# Designing a minibinder for an Aspergillus methyltransferase

How does a small protein grip a surface made mostly of loops? This site on an S-adenosyl-L-methionine-dependent methyltransferase from Aspergillus mixes aromatic rings, prolines and cysteines with charged side chains and exposed backbone. A binder has to cover the greasy parts while leaving the polar groups with partners, either its own or water.

The target sequence is: MEEDPETTLQRLTTQLTTTPQAFPTCCLSLSTPLLETLAALLPKKPNYTLSIGSGSGLLEALLTHNHPTLQIEGVEVNPTVNRYIAEQDMHVVTGTWDLLSWRVPGAKAWMFVYPREPKLVERYIETFGEGGVVEVILWLGPRADWGDYVGCFEGRGFGVERVVGVEGGLEGFEMLAVVGRVGSSG

The starting binder, 90 residues long, is: MKELTEEVKEYLESFESIEEFSRLIRSGKMHPRAAYYKKKDKVRERFGSEELAEYLRKLYKKALRELKKEYSEKGLDEEFDILYGGDLDE

Computed backbone of the complex, before any changes:
């Protein structure tokens, strides 16, 4: 019998430490400082964050479990990969390259956690970024992949404000890029 | 042209290196993608080479196919596909 998702979230909340820990259902290693770093960057209700490619939803669910003032919604092609995000907060697109066009325009934040395709990130930025309301975009993944993604944000009205590593609770081979608008409001 | 140095080849092909990597992926304690990047970073840190990606991708896919066979022998094909299927292009 599988453990109930809420019981898992409670257990992992007590299990996480300052040392990043790996989980089989989440590519990103997790730590208490990482959850706090992310929560400080994300907008509070009634604003919301879209996590594009949310996978099992473990990170997103832990964030909202520990910080109920956050609204985080997931986007996936295959709904069966989700285990932890509530059904009403999950969005399904029909193909790997399809965009979630109805919910993205209102999101104040986007997260890309271990994305597989730079061109998908580029398409979200091109389609919804320059004229939209998004204020912060978070990219979390291996340092080795960052070179493939940094160009998605440069020259498109956004800029990398900072890169966070172990000081923000990540593994040494992982990073967080915090991306904001260049020259917003004028 | 970028070739692996003999030192790096010897390390990557050693029984201990291959067994360590395979065990990490097969343990079920870490997502295989994370294990791949952790191994890649360790090799880069030790040898300073950025040119290992394709060779490591070959080793990764080999280990993942072995994991798939173990899941299939237990009747868990669907669970493998849900967790890891996106990492096999074949």
């Amino acid at each position: 019998m599988e453990e109930d998702p809420e019981t898992t979230l409670q257990r992992l909340t007590t299990q996480l430490t300052t040392t990043p820990q790996a989980f089989p259902t989440c590519c990103l290693s997790l730590s208490t400082p990482l959850l706090e770093t992310l929560a400080a960057l994300l907008p509070k209700k009634p604003n919301y964050t879209l996590s594009i490619g949310s996978g099992s939803g473990l990170l997103e669910a832990l964030l909202t479990h520990n910080h109920p003032t956050l609204q985080i919604e997931g986007v996936e092609v295959n709904p069966t990969v989700n285990r932890y995000i509530a059904e009403q907060d999950m969005h399904v697109v029909t193909g790997t390259w399809d965009l979630l066009s109805w919910r993205v325009p209102g999101a104040k934040a986007w997260m890309f956690v271990y994305p597989r395709e730079p061109k998908l990130v580029e398409r979200y930025i091109e389609t919804f970024g320059e004229g939209g309301v998004v204020e912060v975009i978070l990219w979390l993944g291996p340092r080795a992949d960052w070179g493939d993604y940094v160009g998605c944000f440069e020259g498109r009205g956004f800029g990398v404000e900072r890169v966070v590593g172990v000081e923000g609770g990540l593994e040494g081979f992982e990073m967080l890029a915090v991306v904001g608008r260049v020259g917003s409001s004028g | 042209m970028k070739e692996l140095t003999e030192e790096v080849k010897e390390y990557l092909e050693s029984f201990e290196s291959i067994e360590e990597f395979s065990r990490l992926i097969r343990s079920g304690k870490m997502h295989p993608r994370a294990a791949y990047y952790k191994k890649k970073d360790k090799v880069r840190e030790r040898f300073g080479s950025e040119e290992l990606a394709e060779y490591l991708r070959k080793l990764y896919k080999k280990a993942l196919r072995e994991l798939k066979k173990e899941y299939s022998e237990k009747g868990l094909d669907e669970e493998f596909d849900i967790l890891y299927g996106g990492d096999l292009d074949e």

All structures and outcomes here are computed, and none has been confirmed by experiment. Each candidate is built on the current lead, the best design so far, and compared with it.

1. The first candidate has glutamine in place of Tyr37 and isoleucine in place of Lys40, both in the binder's third helix. Tyr37 rests against the target's Tyr114, Pro142, Ala144, Asp145 and Phe173 and hydrogen-bonds to Asp145, while Lys40 touches Ala144. Does the binder attach better? No, it is predicted to attach less well, and it has no reliable placement on the target. Losing the ring is a plausible cause, though either mutation could contribute.

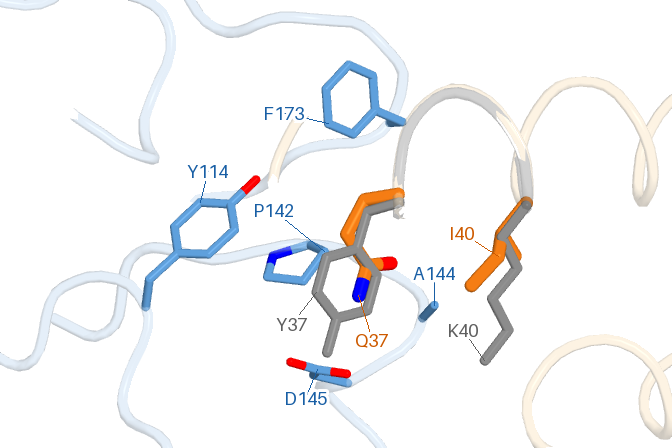
Glutamine in place of Tyr37 and isoleucine in place of Lys40, with old side chains gray, new ones orange, and target residues, including Tyr114, Asp145 and Phe173, blue. Only one of the repeated predictions is pictured each time, with dashes for its possible hydrogen bonds; a bond that most other predictions lack is treated as absent in the text.

2. Suppose the only mutation is arginine in place of Tyr37, the ring lying against the target's Tyr114 and Phe173. Is binding predicted to drop? Yes, sharply, and no clear bound arrangement emerges. Arginine could in principle pair with the target's Asp145, but a flexible, charged chain is probably a poor substitute for a broad aromatic face.

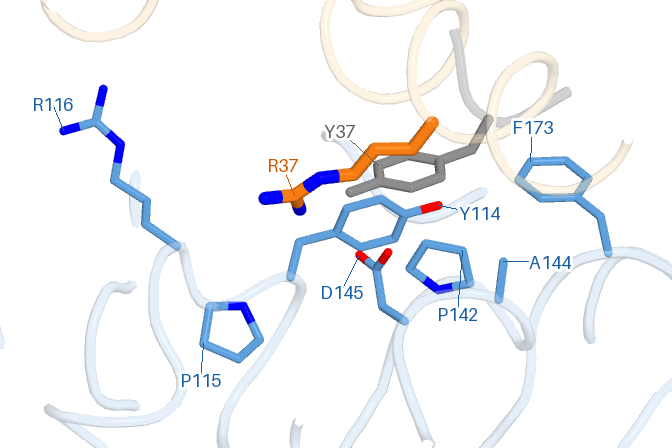
Arginine in place of Tyr37, with target residues including Tyr114, Arg116, Asp145 and Phe173.

3. Next come tyrosine in place of His31 and valine in place of Lys38. His31, in a binder loop, touches the target's Pro24, Cys26 and Cys27 and shares a backbone hydrogen bond with Phe23. Lys38, in the third helix, leans on the target's Phe173. Does this candidate deserve priority? No, predicted binding falls, and the binder's position becomes uncertain. Tyrosine may be too bulky, or valine too short to replace lysine's reach.

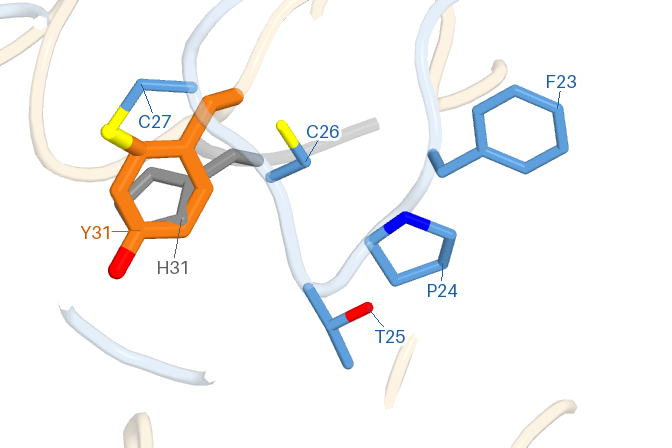
Tyrosine in place of His31, beside the target's Phe23 through Cys27.

4. This candidate puts glutamate in place of Gly28, a loop residue that grazes the target's Pro24, and leucine in place of His31, which lies along the same target loop. Is the attachment any better? No, it is predicted to be much worse, with no dependable fit. Leucine has the backbone groups for the bond to the target's Phe23, so the trouble may be the loss of histidine's shape and polarity, or of glycine's flexibility.

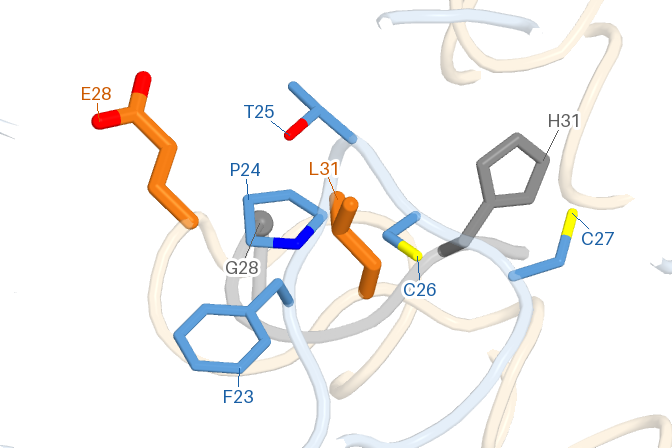
Glutamate in place of Gly28 and leucine in place of His31, overlaid on the earlier design's pose beside the target's Phe23 through Cys27.

5. Consider tryptophan in place of Lys29, a binder loop residue that only brushes the target's Ala22, Phe23 and Pro24. Should we expect binding to weaken? Yes, it is predicted to drop, and the complex is too uncertain to show new contacts. Lysine's faint contacts do not explain the loss, though a large ring might disturb the loop.

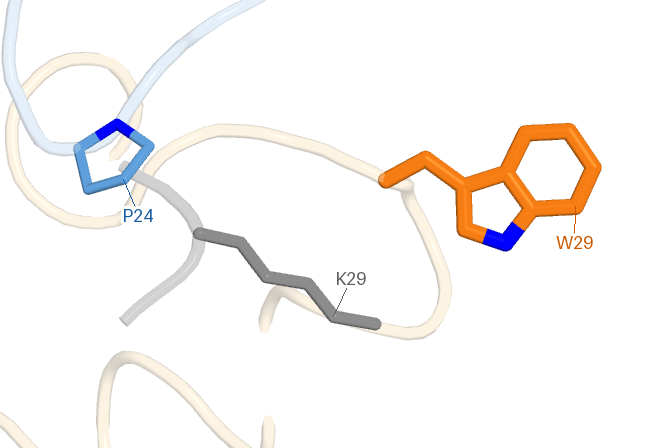
Tryptophan in place of Lys29, overlaid on the earlier design's pose near the target's Pro24.

6. In the third helix, Ala34 sits against the target's Cys27, about a turn from Tyr37 and its hydrogen bond to the target's Asp145. Is a binder with glycine in place of Ala34 and lysine in place of Tyr37 worth making early? No, computed binding falls steeply, leaving no trustworthy placement. Glycine may loosen the helix, and lysine, like glutamine and arginine before it, lacks the ring this position seems to need.

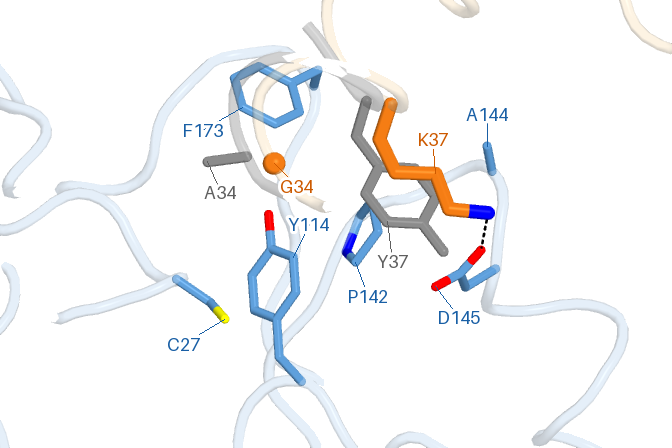
Glycine in place of Ala34 and lysine in place of Tyr37, with target residues including Cys27, Tyr114 and Asp145.

7. Now take methionine in place of Arg33 and asparagine in place of Asp87. Arg33, in the third helix, contacts the target's Cys27, Tyr114 and similarly charged Arg116, and hydrogen-bonds to the backbone of Tyr114. Asp87, in the fifth helix, forms a salt bridge with that same Arg116. Does this binder hold on better? No, its predicted hold is weaker and its position unclear. Giving up the hydrogen bond and salt bridge may cost more than easing the repulsion between arginines saves.

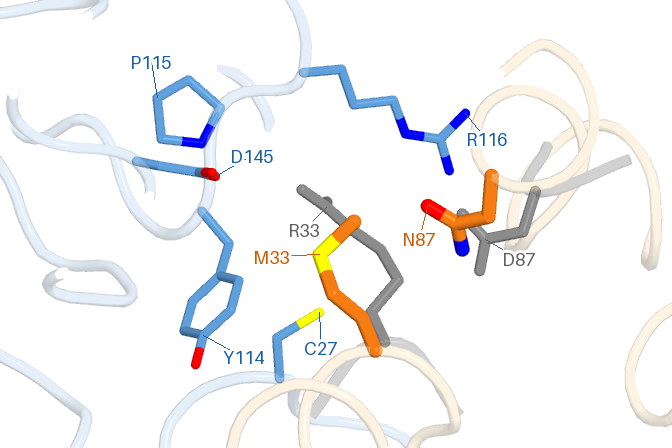
Methionine in place of Arg33 and asparagine in place of Asp87, with target residues including Cys27, Tyr114 and Arg116.

8. Assume glutamine in place of Ala63, a residue in the fourth helix with no consistent target contact. Is binding predicted to fall? No, it is predicted to rise, and this candidate becomes the current lead. Gln63 makes no lasting contact either, so the interface offers no explanation. An effect on the binder's own fold is possible.

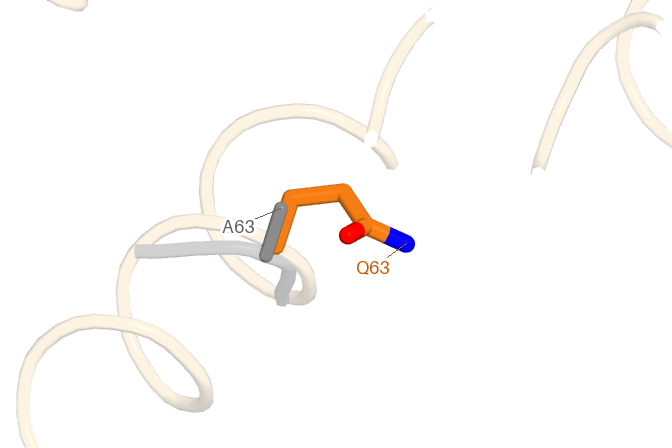
Glutamine in place of Ala63, with no target residue near enough to draw.

9. The binder's Lys38 lies against the target's Phe173. Should isoleucine in place of Lys38 move up the queue? No, predicted binding drops a long way, and the binder has no well-defined seat. A greasy residue beside phenylalanine sounds reasonable, but isoleucine, like the earlier valine, branches near the backbone. It may suit both the helix and the contact less well than lysine's long, flexible chain.

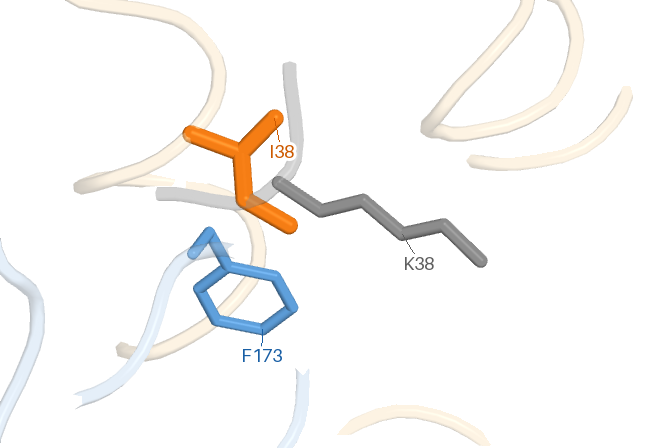
Isoleucine in place of Lys38, beside the target's Phe173.

10. Further along the third helix, Asp41 also touches the target's Phe173. Does tryptophan in place of Asp41 make the binder attach better? No, the modelled attachment is weaker. Trp41 keeps the Phe173 contact and reaches the target's Arg143, and the binder's Met30 now meets Phe173 too. These added contacts do not account for the loss, but they show that touching more of the target need not help.

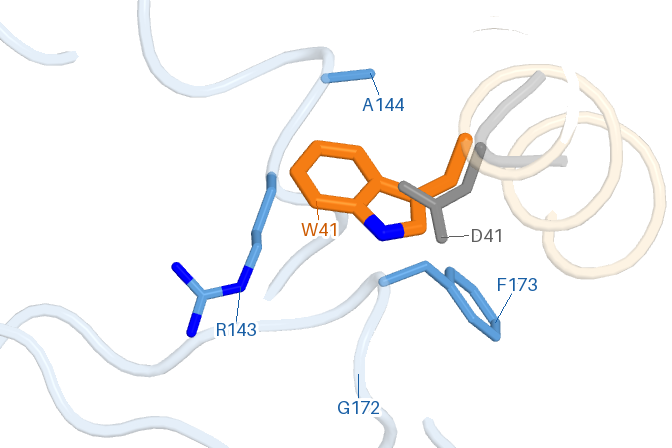
Tryptophan in place of Asp41, with the target's Arg143, Ala144, Gly172 and Phe173.

11. Imagine phenylalanine in place of His31, the loop residue nestled against the target's Pro24, Cys26 and Cys27. Would predicted binding decline? Yes, by a large margin, with no convincing bound arrangement. This time the mutation stands alone. Together with the tyrosine and leucine candidates, it suggests that histidine's compact, polar ring supplies something that aromatic or greasy character alone does not.

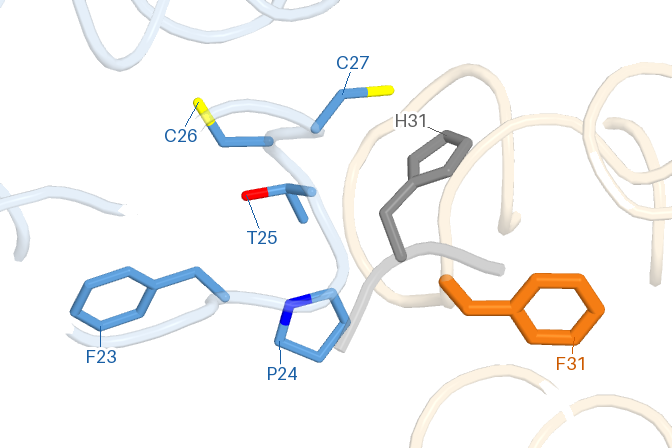
Phenylalanine in place of His31, beside the target's Phe23 through Cys27.

12. The binder's Arg33 stretches past the target's Cys27 and Arg116 to hydrogen-bond with the backbone of Tyr114. Is serine in place of Arg33 one to prioritize? No, binding is expected to be far weaker, and the fit is unresolved. Serine is probably too short to reach that backbone, while the earlier methionine has length but cannot donate the bond. Arginine offers both.

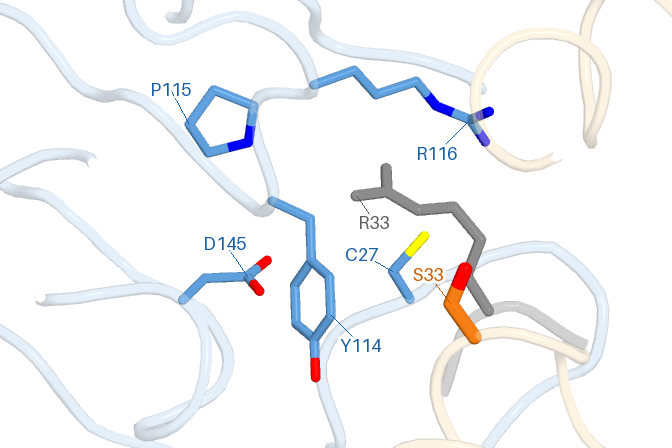
Serine in place of Arg33, with target residues including Cys27, Tyr114, Pro115 and Arg116.

13. This candidate has phenylalanine in place of Tyr55, in the fourth helix, and glutamate in place of Gly86, in the fifth. Neither original residue stays in touch with the target. Does the binder attach more firmly? Yes, it is predicted to, and both mutations join Gln63 in the current lead. Glu86 lies against the target's Arg116 and forms a salt bridge with it, the binder's Met30 gains contact with the target's Phe173, and Phe55 has no regular target partner. The salt bridge is the likeliest reason, although neither mutation is tested alone.

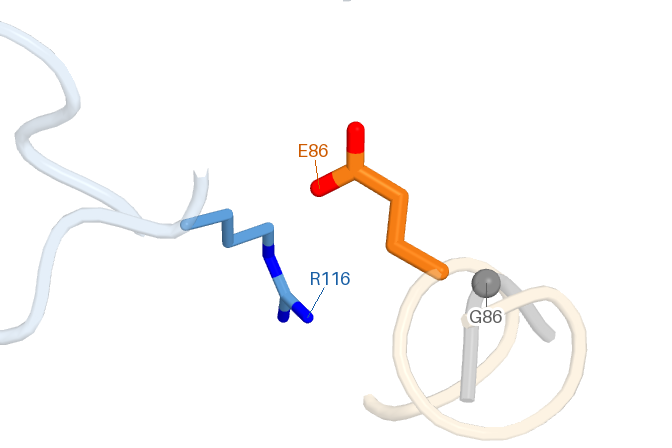
Glutamate in place of Gly86, with the target's Arg116.

14. Suppose we have aspartate in place of Ala53, another residue of the fourth helix without a persistent target contact. Is binding expected to suffer? No, predicted binding improves, and Asp53 is carried into the current lead. It gains no stable contact, and the binder's Ile82 loses its contact with the target's Val81. The contacts leave this gain unexplained.

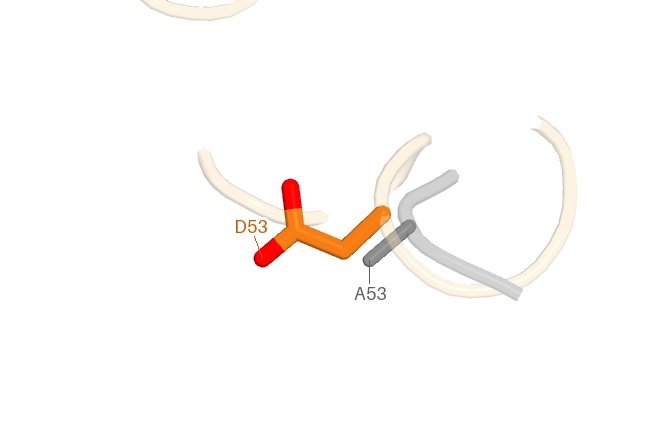
Aspartate in place of Ala53, with no target residue within drawing distance.

15. Asp77, in the binder's fifth helix, has no sustained contact with the target. Should serine in place of Asp77 be a priority? There is no particular reason, since predicted binding is about the same, and the current lead stays. Ser77 also finds no steady partner, which fits a position where charge matters little to the interface.

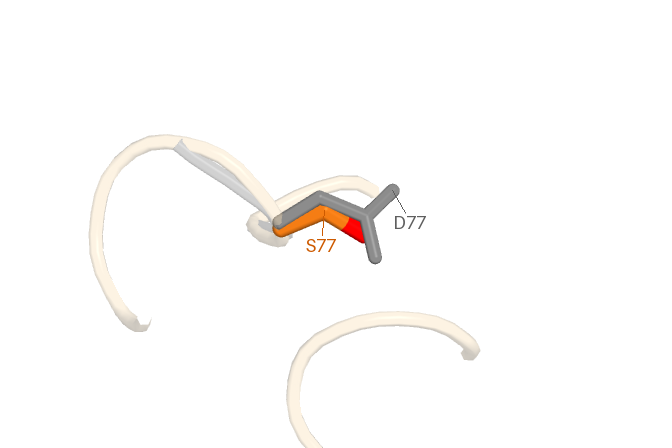
Serine in place of Asp77, with no target residue close enough to show.

The best design overall is candidate 14, which carries Asp53, Phe55, Gln63 and Glu86. It is predicted to bind far better than the starting design, and its interface is modelled with confidence.

Its sequence is: MKELTEEVKEYLESFESIEEFSRLIRSGKMHPRAAYYKKKDKVRERFGSEELDEFLRKLYKKQLRELKKEYSEKGLDEEFDILYGEDLDE

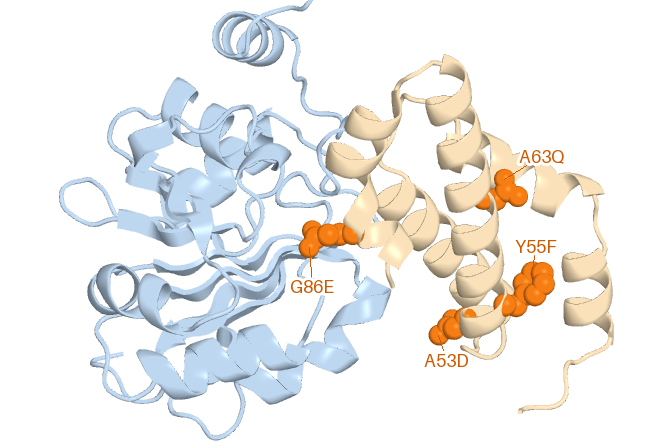
The whole final complex, with the target pale blue, the binder pale orange, and side chains that differ from the start as orange spheres.

So what does this target want from a binder? The predictions favor a core built on the binder's third helix and the loop before it. Position 31 suits histidine, whose small polar ring fits along the target loop from Phe23 to Cys27. Position 33 suits arginine, long enough to donate hydrogen bonds to the target backbone at Tyr114 and, in the final design, Pro115. Position 37 suits tyrosine, which covers the target's Tyr114, Pro142 and Phe173 while bonding to Asp145. Position 38 suits a long, unbranched lysine against that same Phe173.

Around this core, the predictions favor acidic side chains at binder positions 86 and 87, facing the target's Arg116, even though Glu86 also sits near the target's negatively charged Glu76. The evidence for each comes from paired mutations. In the final model, the binder's Met30, Arg44, Leu83 and Tyr84 add contacts whose worth is untested. Polar residues at positions 53 and 63 are favored too, for reasons the contacts do not reveal.

The predictions argue against trading Tyr37 for a flexible polar chain, His31 for a greasier residue, Arg33 for a short one, or Lys38 for one that branches near the backbone. They also discourage bulky tryptophan at binder positions 29 and 41.